The target was the ribosomal protein S18 acetylase RimI-like enzyme from Actinomycetes.

Target sequence: MQRIRPLTATDLETPTFLALLREAAGQSDAELKRLIAEALPRLENTGIVQDGEVLAFVSFSSDAAGTTIEYLAVDESQRGRNLGTALIRHVCERYPSLPVVAETDDDAVGFYRRLGFDVSPAPTDARWPDRRRYRCVLPALSEG

Starting minibinder sequence: MELTPEEEYELKFERVMRTFNIRYQIVVEKPGKKRLQELLLRNIDKAIKEFPKYKEELEEFRKELIESYKKVNS

Co-folded model of the target and the binder:
């Protein structure tokens, strides 16, 4: 049974989650251990979980200015099943009056554009020095 | 080169509708999303003013939102 839920410390140790985090972060295994120990605990970490396996996840944080997506990854075998869209819907439901901000590359920018994010150039990321980066903003619904 | 004003208008409308569709799906998936439904309605009304060419389409979307909300919360 597929479930969207907060990821537990046990989930963050599973091989399926580690593979997704590696893809999302583009970092060495040593850095992944640091992220799990130090960065992820300060974020909201939500996954789509089936039979104990993390199929997709989003890591995000919010403040008065908006919600920032730090990591979003979907298992490649699950592509075409709208799991990334479901996770963005979760983020929007969590903080409906805040904009949602993400940074991405040429491979994923189409996904954000199709969901209605405004796309503009972003600075180069040292992890991927040869890739164009994009700042993607989903506008808030206006309260007034 | 740069987009024409008409091309910008059309792209902006498409993006607005995509952002509305995300919130629509949240509102109609399960009961109890009254605040989000009301917020979305206000934003649809603002979009009707901003995109007069699409007034009829936006009014139909607004009607669908109201009807679907009632169905989920009945």
């Amino acid at each position: 049974m597929q479930r969207i839920r907060p990821l537990t410390a046990t989930d963050l140790e599973t091989p399926t989650f580690l593979a997704l985090l590696r893809e999302a972060a583009g970092q060495s295994d040593a850095e992944l251990k640091r992220l799990i120990a130090e960065a992820l605990p300060r974020l909201e970490n939500t996954g789509i979980v089936q039979d104990g396996e993390v199929l997709a996840f989003v890591s995000f944080s919010s403040d008065a200015a908006g919600t920032t997506i730090e990591y979003l990854a979907v298992d490649e075998s699950q592509r075409g099943r709208n799991l990334g869209t479901a996770l963005i819907r979760h983020v929007c439901e969590r903080y409906p009056s805040l904009p949602v901000v993400a940074e991405t590359d040429d491979d994923a920018v189409g996904f954000y554009r199709r969901l209605g994010f405004d796309v503009s150039p972003a600075p180069t990321d040292a992890r991927w020095p040869d890739r164009r980066r994009y700042r993607c903003v989903l506008p808030a619904l206006s309260e007034g | 080169m740069e987009l024409t004003p008409e091309e910008e208008y059309e792209l902006k409308f498409e993006r607005v509708m995509r952002t509305f569709n995300i919130r629509y799906q949240i509102v109609v998936e399960k009961p109890g999303k009254k605040r989000l439904q009301e917020l979305l309605l206000r934003n649809i009304d603002k979009a009707i003013k901003e995109f007069p060419k699409y007034k009829e389409e936006l009014e139909e979307f607004r009607k669908e939102l109201i009807e679907s909300y009632k169905k989920v919360n009945s």

All structures and outcomes here came from computational prediction, and none was tested by experiment.

The first variant carried the binder replacements R23W and L39Y, and it scored below the parent sequence, the best design so far. On helix 1, R23 had lain against target L138 and L141 and hydrogen-bonded to the backbone of P139. On helix 2, L39 had touched target L141 and E143. The variant could not be placed reliably on the target, so neither new ring could be judged separately.

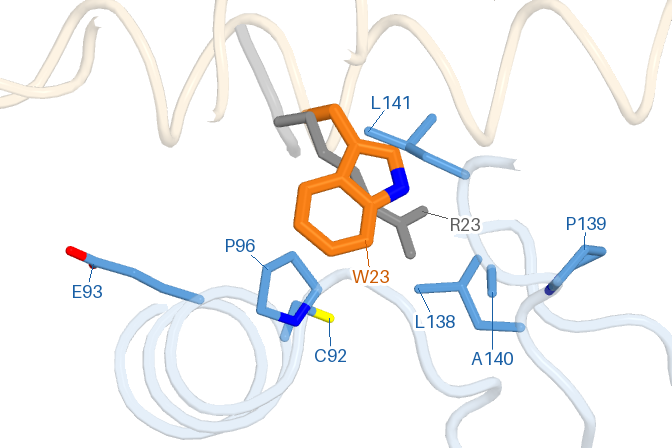
R23W near target L138, P139 and L141, with the old side chain in gray, the new one in orange and target residues in blue. Dashes in these pictures mark polar contacts in a single prediction; only those that persist from model to model count as bonds in the text.

L39F alone also scored below the parent sequence. Leucine's contacts with target L141 and E143 gave way to an uncertain binding arrangement. Since phenylalanine is also hydrophobic, the difficulty may have been its larger, rigid shape.

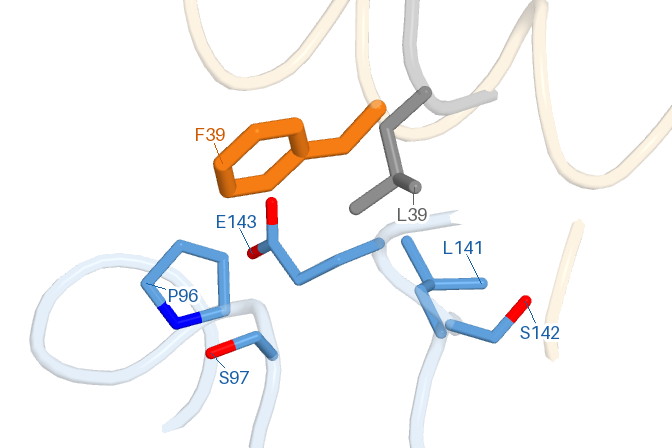
L39F near target P96, L141 and E143.

Combining I26V with L39R gave a score below the parent's. Binder I26, on helix 1, had rested against target R89, C92 and E93. Valine shortened that side chain, while arginine put a charge where L39 had met target L141. Either could have contributed, and the model settled on no dependable complex.

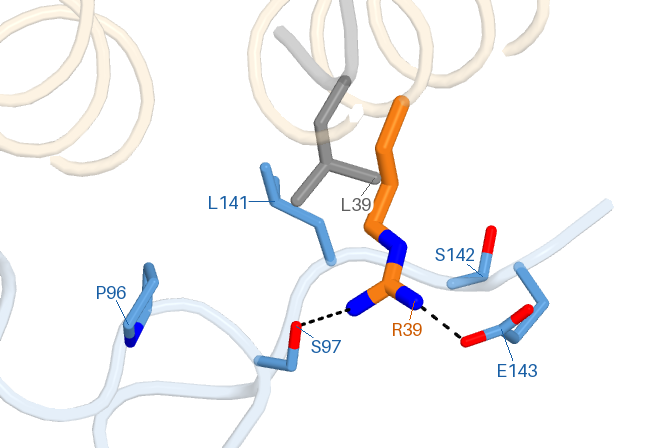
L39R near target P96, L141 and E143.

With E29R and L36E, the variant scored below the parent sequence. Binder E29 had only grazed target R89, and binder L36 had been at the edge of target P96 and L141. Arginine could have repelled R89, and glutamate may have suited the nonpolar patch poorly, but the predicted placement was too uncertain to support either explanation.

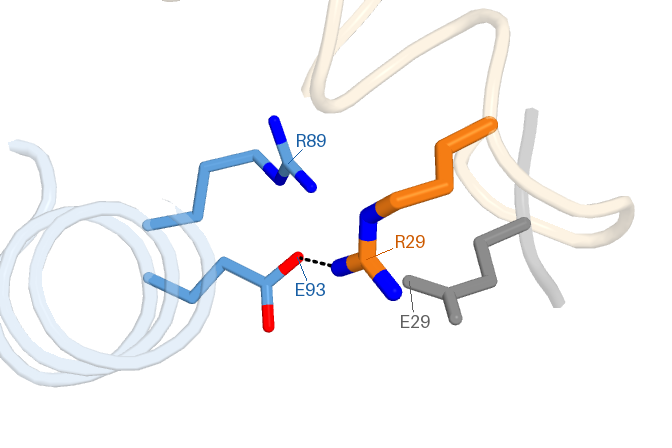
E29R near target R89 and E93.

The variant with T19W and R23Y scored far above the parent sequence and replaced it. On helix 1, T19 had scarcely reached target L138 and P139. Tryptophan lay against both of these and L141, and hydrogen-bonded to the P139 backbone, as R23 had done before. Y23 met target C92, P96 and L141, a largely nonpolar surface suited to an aromatic ring. Elsewhere, binder K30 gained a salt bridge to target E93, while binder F20 lost touch with target L141. This comparison could not divide the credit between the replacements.

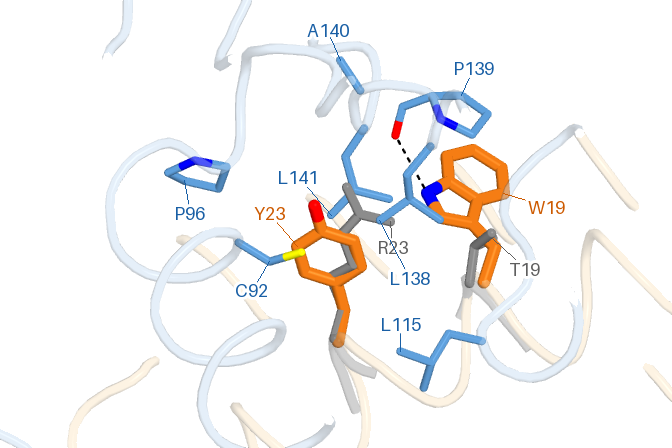
R23Y and T19W among target C92, P96, L138, P139 and L141.

W19V scored below the new parent sequence, which was retained. Valine still touched target P139 but lacked tryptophan's backbone hydrogen bond and its reach to L138 and L141. Binder R15 and R18 also lost contact with target G116 and R114, respectively. The large ring appeared useful in this sequence, though that did not establish a general need for bulk there.

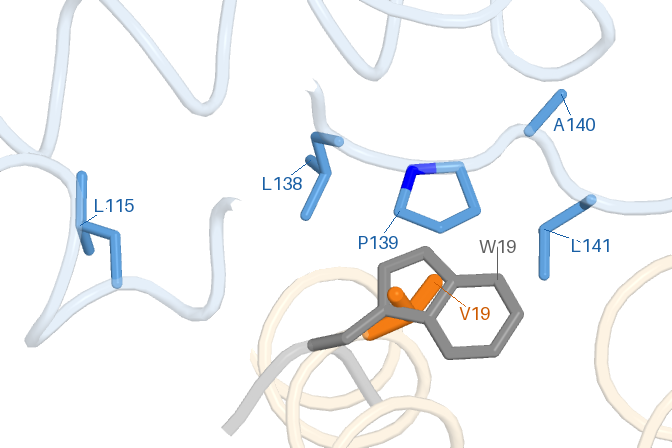
W19V near target L138, P139 and L141.

I22M lifted the score above the parent's and was carried forward. On helix 1, isoleucine had contacted target C92, L115 and L138. Methionine kept C92 and L138 and exchanged L115 for R89. Binder Y23 now reached target L138 and binder L39 reached target P96, although the salt bridge from binder K30 disappeared. A flexible, unbranched hydrophobic side chain may have let its neighbors settle more comfortably.

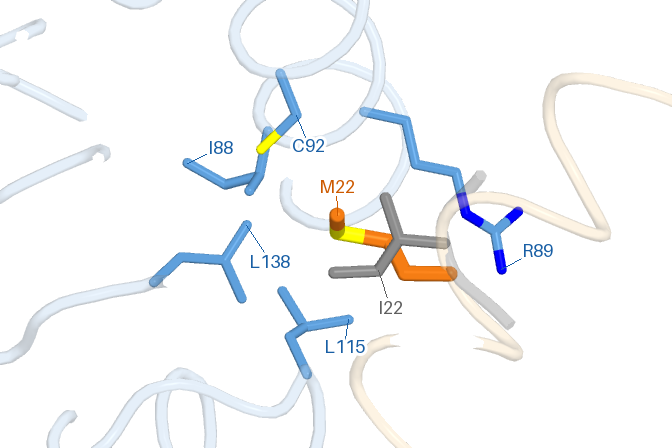
I22M near target R89, C92, L115 and L138.

The Q25G variant scored far below the parent sequence. Glutamine, on helix 1, had lain against target R89, which glycine hardly reached. Binder M22 and Y23 both lost target L138, and binder R18 lost its hydrogen bond to the backbone of target R113. In this sequence, removing the side chain seemed to disturb packing well beyond the replaced position.

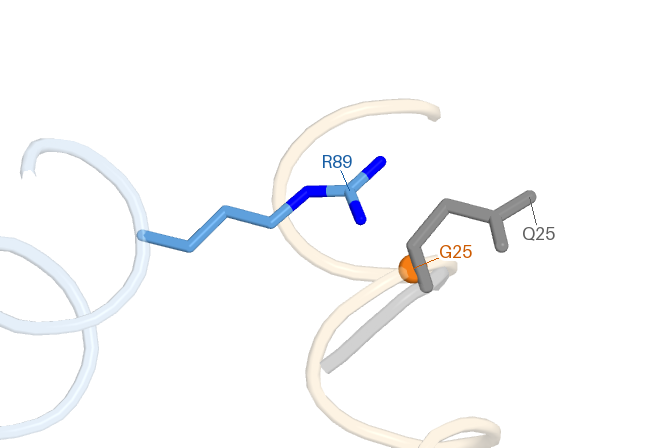
Q25G beside target R89.

Together, R15T and R42N scored below the parent sequence. Binder R15, on helix 1, had touched target G116 and D118, whereas threonine reached only G116 and offered no positive charge to the aspartate. At binder position 42, on helix 2, a hydrogen bond to the target backbone moved from E143 to S142. Binder M22 also lost target L138. The effects of the two shorter side chains could not be separated.

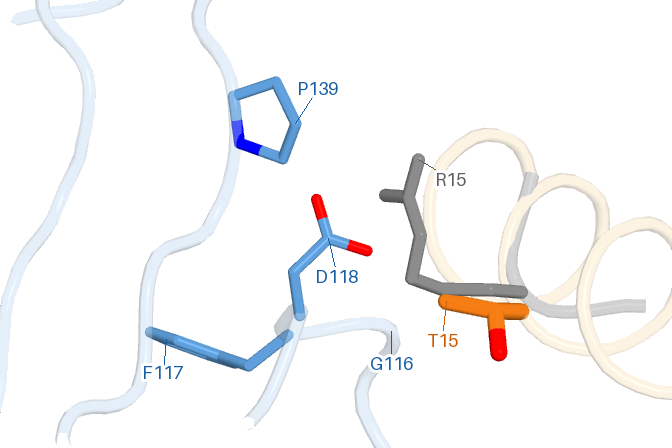
R15T near target G116 and D118.

The pair R15V and Q25L came in far below the parent sequence. Valine lost target D118 and only brushed G116, while leucine preserved glutamine's contact with target R89. Binder R18 lost target R114, and binder L39 lost target P96. Removing the arginine near D118 was a plausible cost, but Q25L could not be cleared.

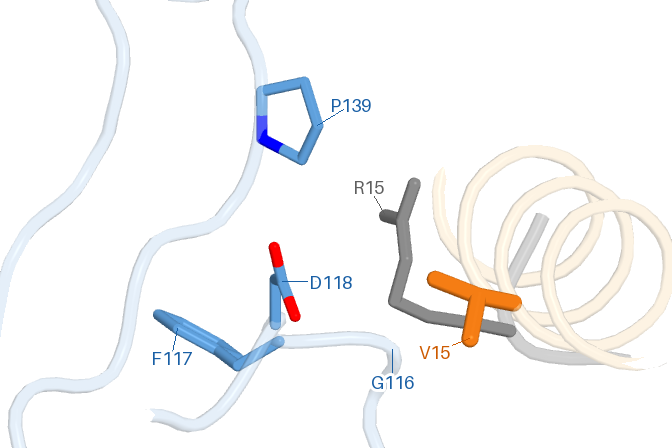
R15V near target G116 and D118.

A variant bearing I26V and K46R scored far below the parent sequence. Binder I26 had contacted target R89 and E93, and K46, on helix 2, had hydrogen-bonded to target S142. Both replacements were chemically conservative, yet no trustworthy complex emerged. I26V had now appeared in two lower-scoring variants, though never alone.

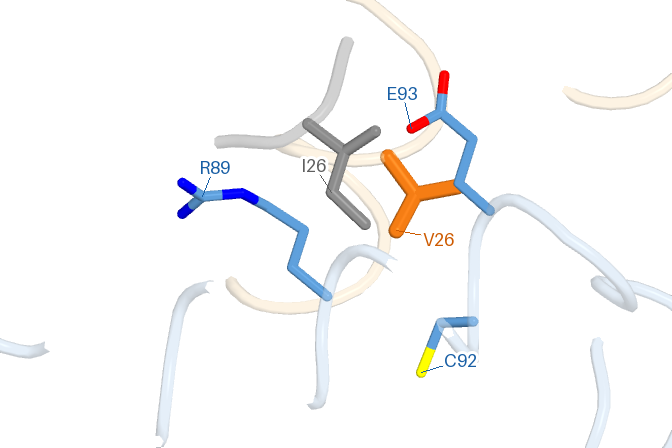
I26V near target R89, C92 and E93.

I26K with N43M likewise scored far below the parent sequence. Lysine brought a positive charge to where isoleucine had met target R89 and E93. Methionine removed the amide of N43, a helix 2 residue that had touched target L141 and S142 and hydrogen-bonded to the S142 backbone. With the binder's position unresolved, the cause remained open.

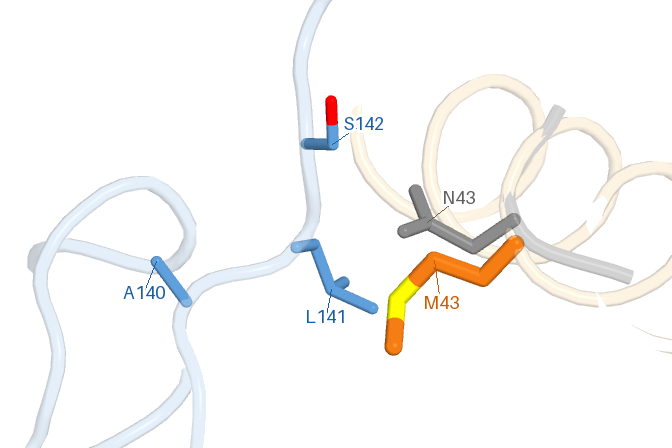
N43M near target L141 and S142, with the variant laid onto the earlier design's pose.

For W19Q and M22W, the score fell far below the parent's. Binder W19 had covered target L138, P139 and L141, and M22 had fitted against target R89, C92 and L138. A bulky ring at position 22 may have crowded that site, or polar glutamine may have suited the hydrophobic patch poorly. The prediction gave no reliable arrangement in which to check.

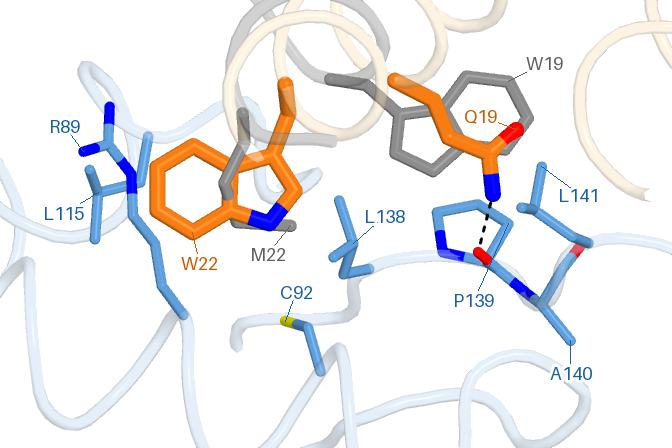
M22W and W19Q among target R89, C92, L138, P139 and L141.

W19A together with Q25G scored above the parent sequence, and both were kept. Alanine retained only target P139 from tryptophan's contacts, and glycine again barely reached target R89. Binder R18 shifted away from target R113 and R114 to lie against G116 and D118, hydrogen-bonding to the G116 backbone. Q25G alone had scored far below the same parent, and W19V had scored below an earlier one, so the effects evidently depended on the surrounding sequence. The two small residues may have let helix 1 sit differently, but their own contacts did not explain the gain.

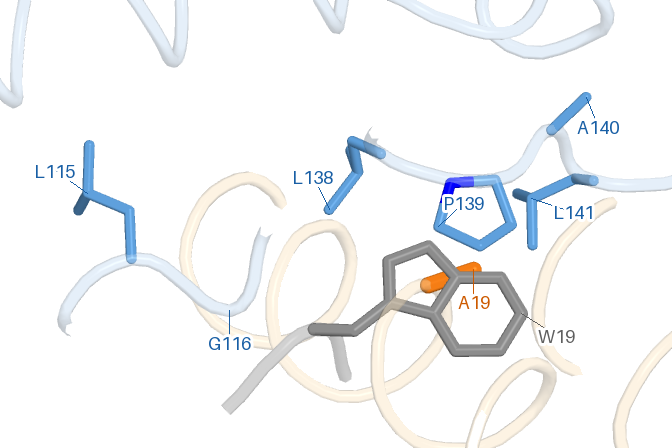
W19A near target L138, P139 and L141.

K46H scored below the updated parent sequence. Lysine had hydrogen-bonded to target S142, whereas histidine made no consistent contact with the target, perhaps because it was shorter and less flexible. A new salt bridge between binder R18 and target D118 was apparently not enough to compensate.

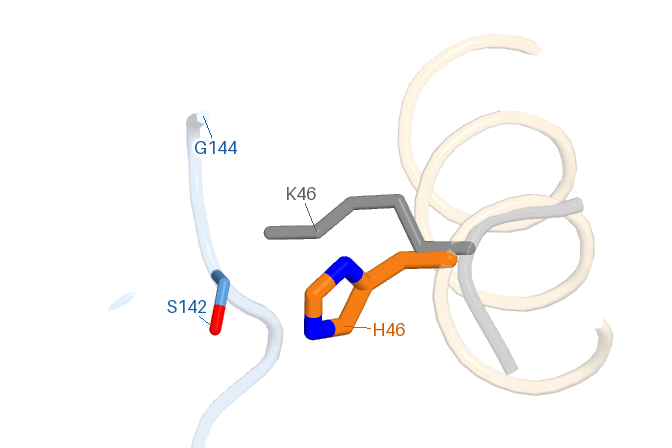
K46H near target S142 and G144.

Y23L dropped the score far below that of the parent sequence. Tyrosine had spanned target C92, P96, L138 and L141 and hydrogen-bonded to the C92 backbone. With leucine, the model could no longer place the binder with confidence. Hydrophobicity alone therefore seemed insufficient, and the ring, its hydroxyl or both probably mattered.

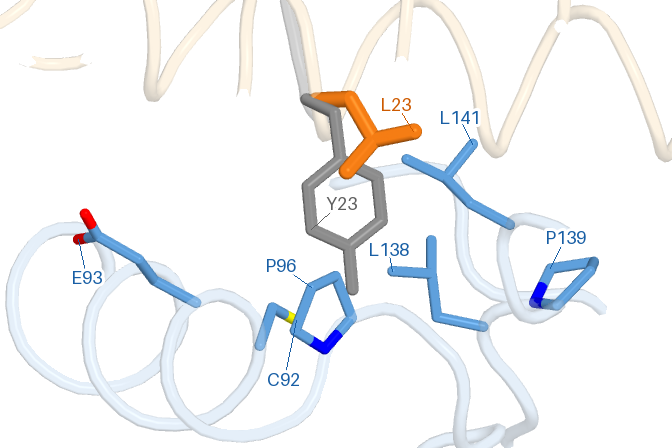
Y23L among target C92, P96, L138 and L141, with the variant laid onto the earlier design's pose.

The best design was the variant that introduced W19A and Q25G. It differed from the start by T19A, I22M, R23Y and Q25G, scored far above it, and had a confidently predicted interface.

Final sequence: MELTPEEEYELKFERVMRAFNMYYGIVVEKPGKKRLQELLLRNIDKAIKEFPKYKEELEEFRKELIESYKKVNS

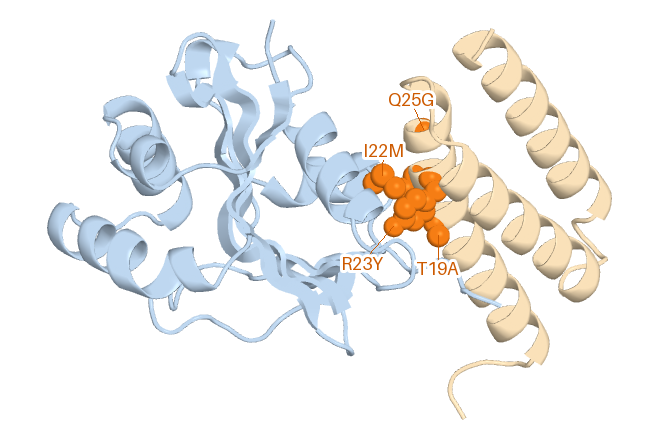
The whole final complex, with the target in pale blue, the binder in pale orange and the side chains that differ from the start as orange spheres.

Overall, the predictions favored a binder that covered the target's nonpolar patch of C92, P96, L138, P139 and L141. The best-supported choices were tyrosine at binder position 23, which combined packing with a backbone hydrogen bond, and flexible methionine at 22. Binder F20, L36 and L39 completed the hydrophobic cover, and I26 lay against target R89 and E93. Position 19 accepted either tryptophan with Q25 or alanine with G25, and the small pair was preferred.

Around that patch, the predictions favored polar side chains matched to their neighbors. Binder R15 paired with target D118, E29 with target R89, and K33 with target E93. Binder R18 hydrogen-bonded to the backbone of target G116 and F117, while N43 and K46 did so with target S142.

The clearest replacements to avoid were those that scored lower on their own: Y23L, L39F, K46H, W19V, and Q25G while W19 remained. Shortening R15, replacing I26 or N43, enlarging position 22 and changing the charge at 29, 36 or 39 were also disfavored, though only in paired variants that left the responsible replacement uncertain.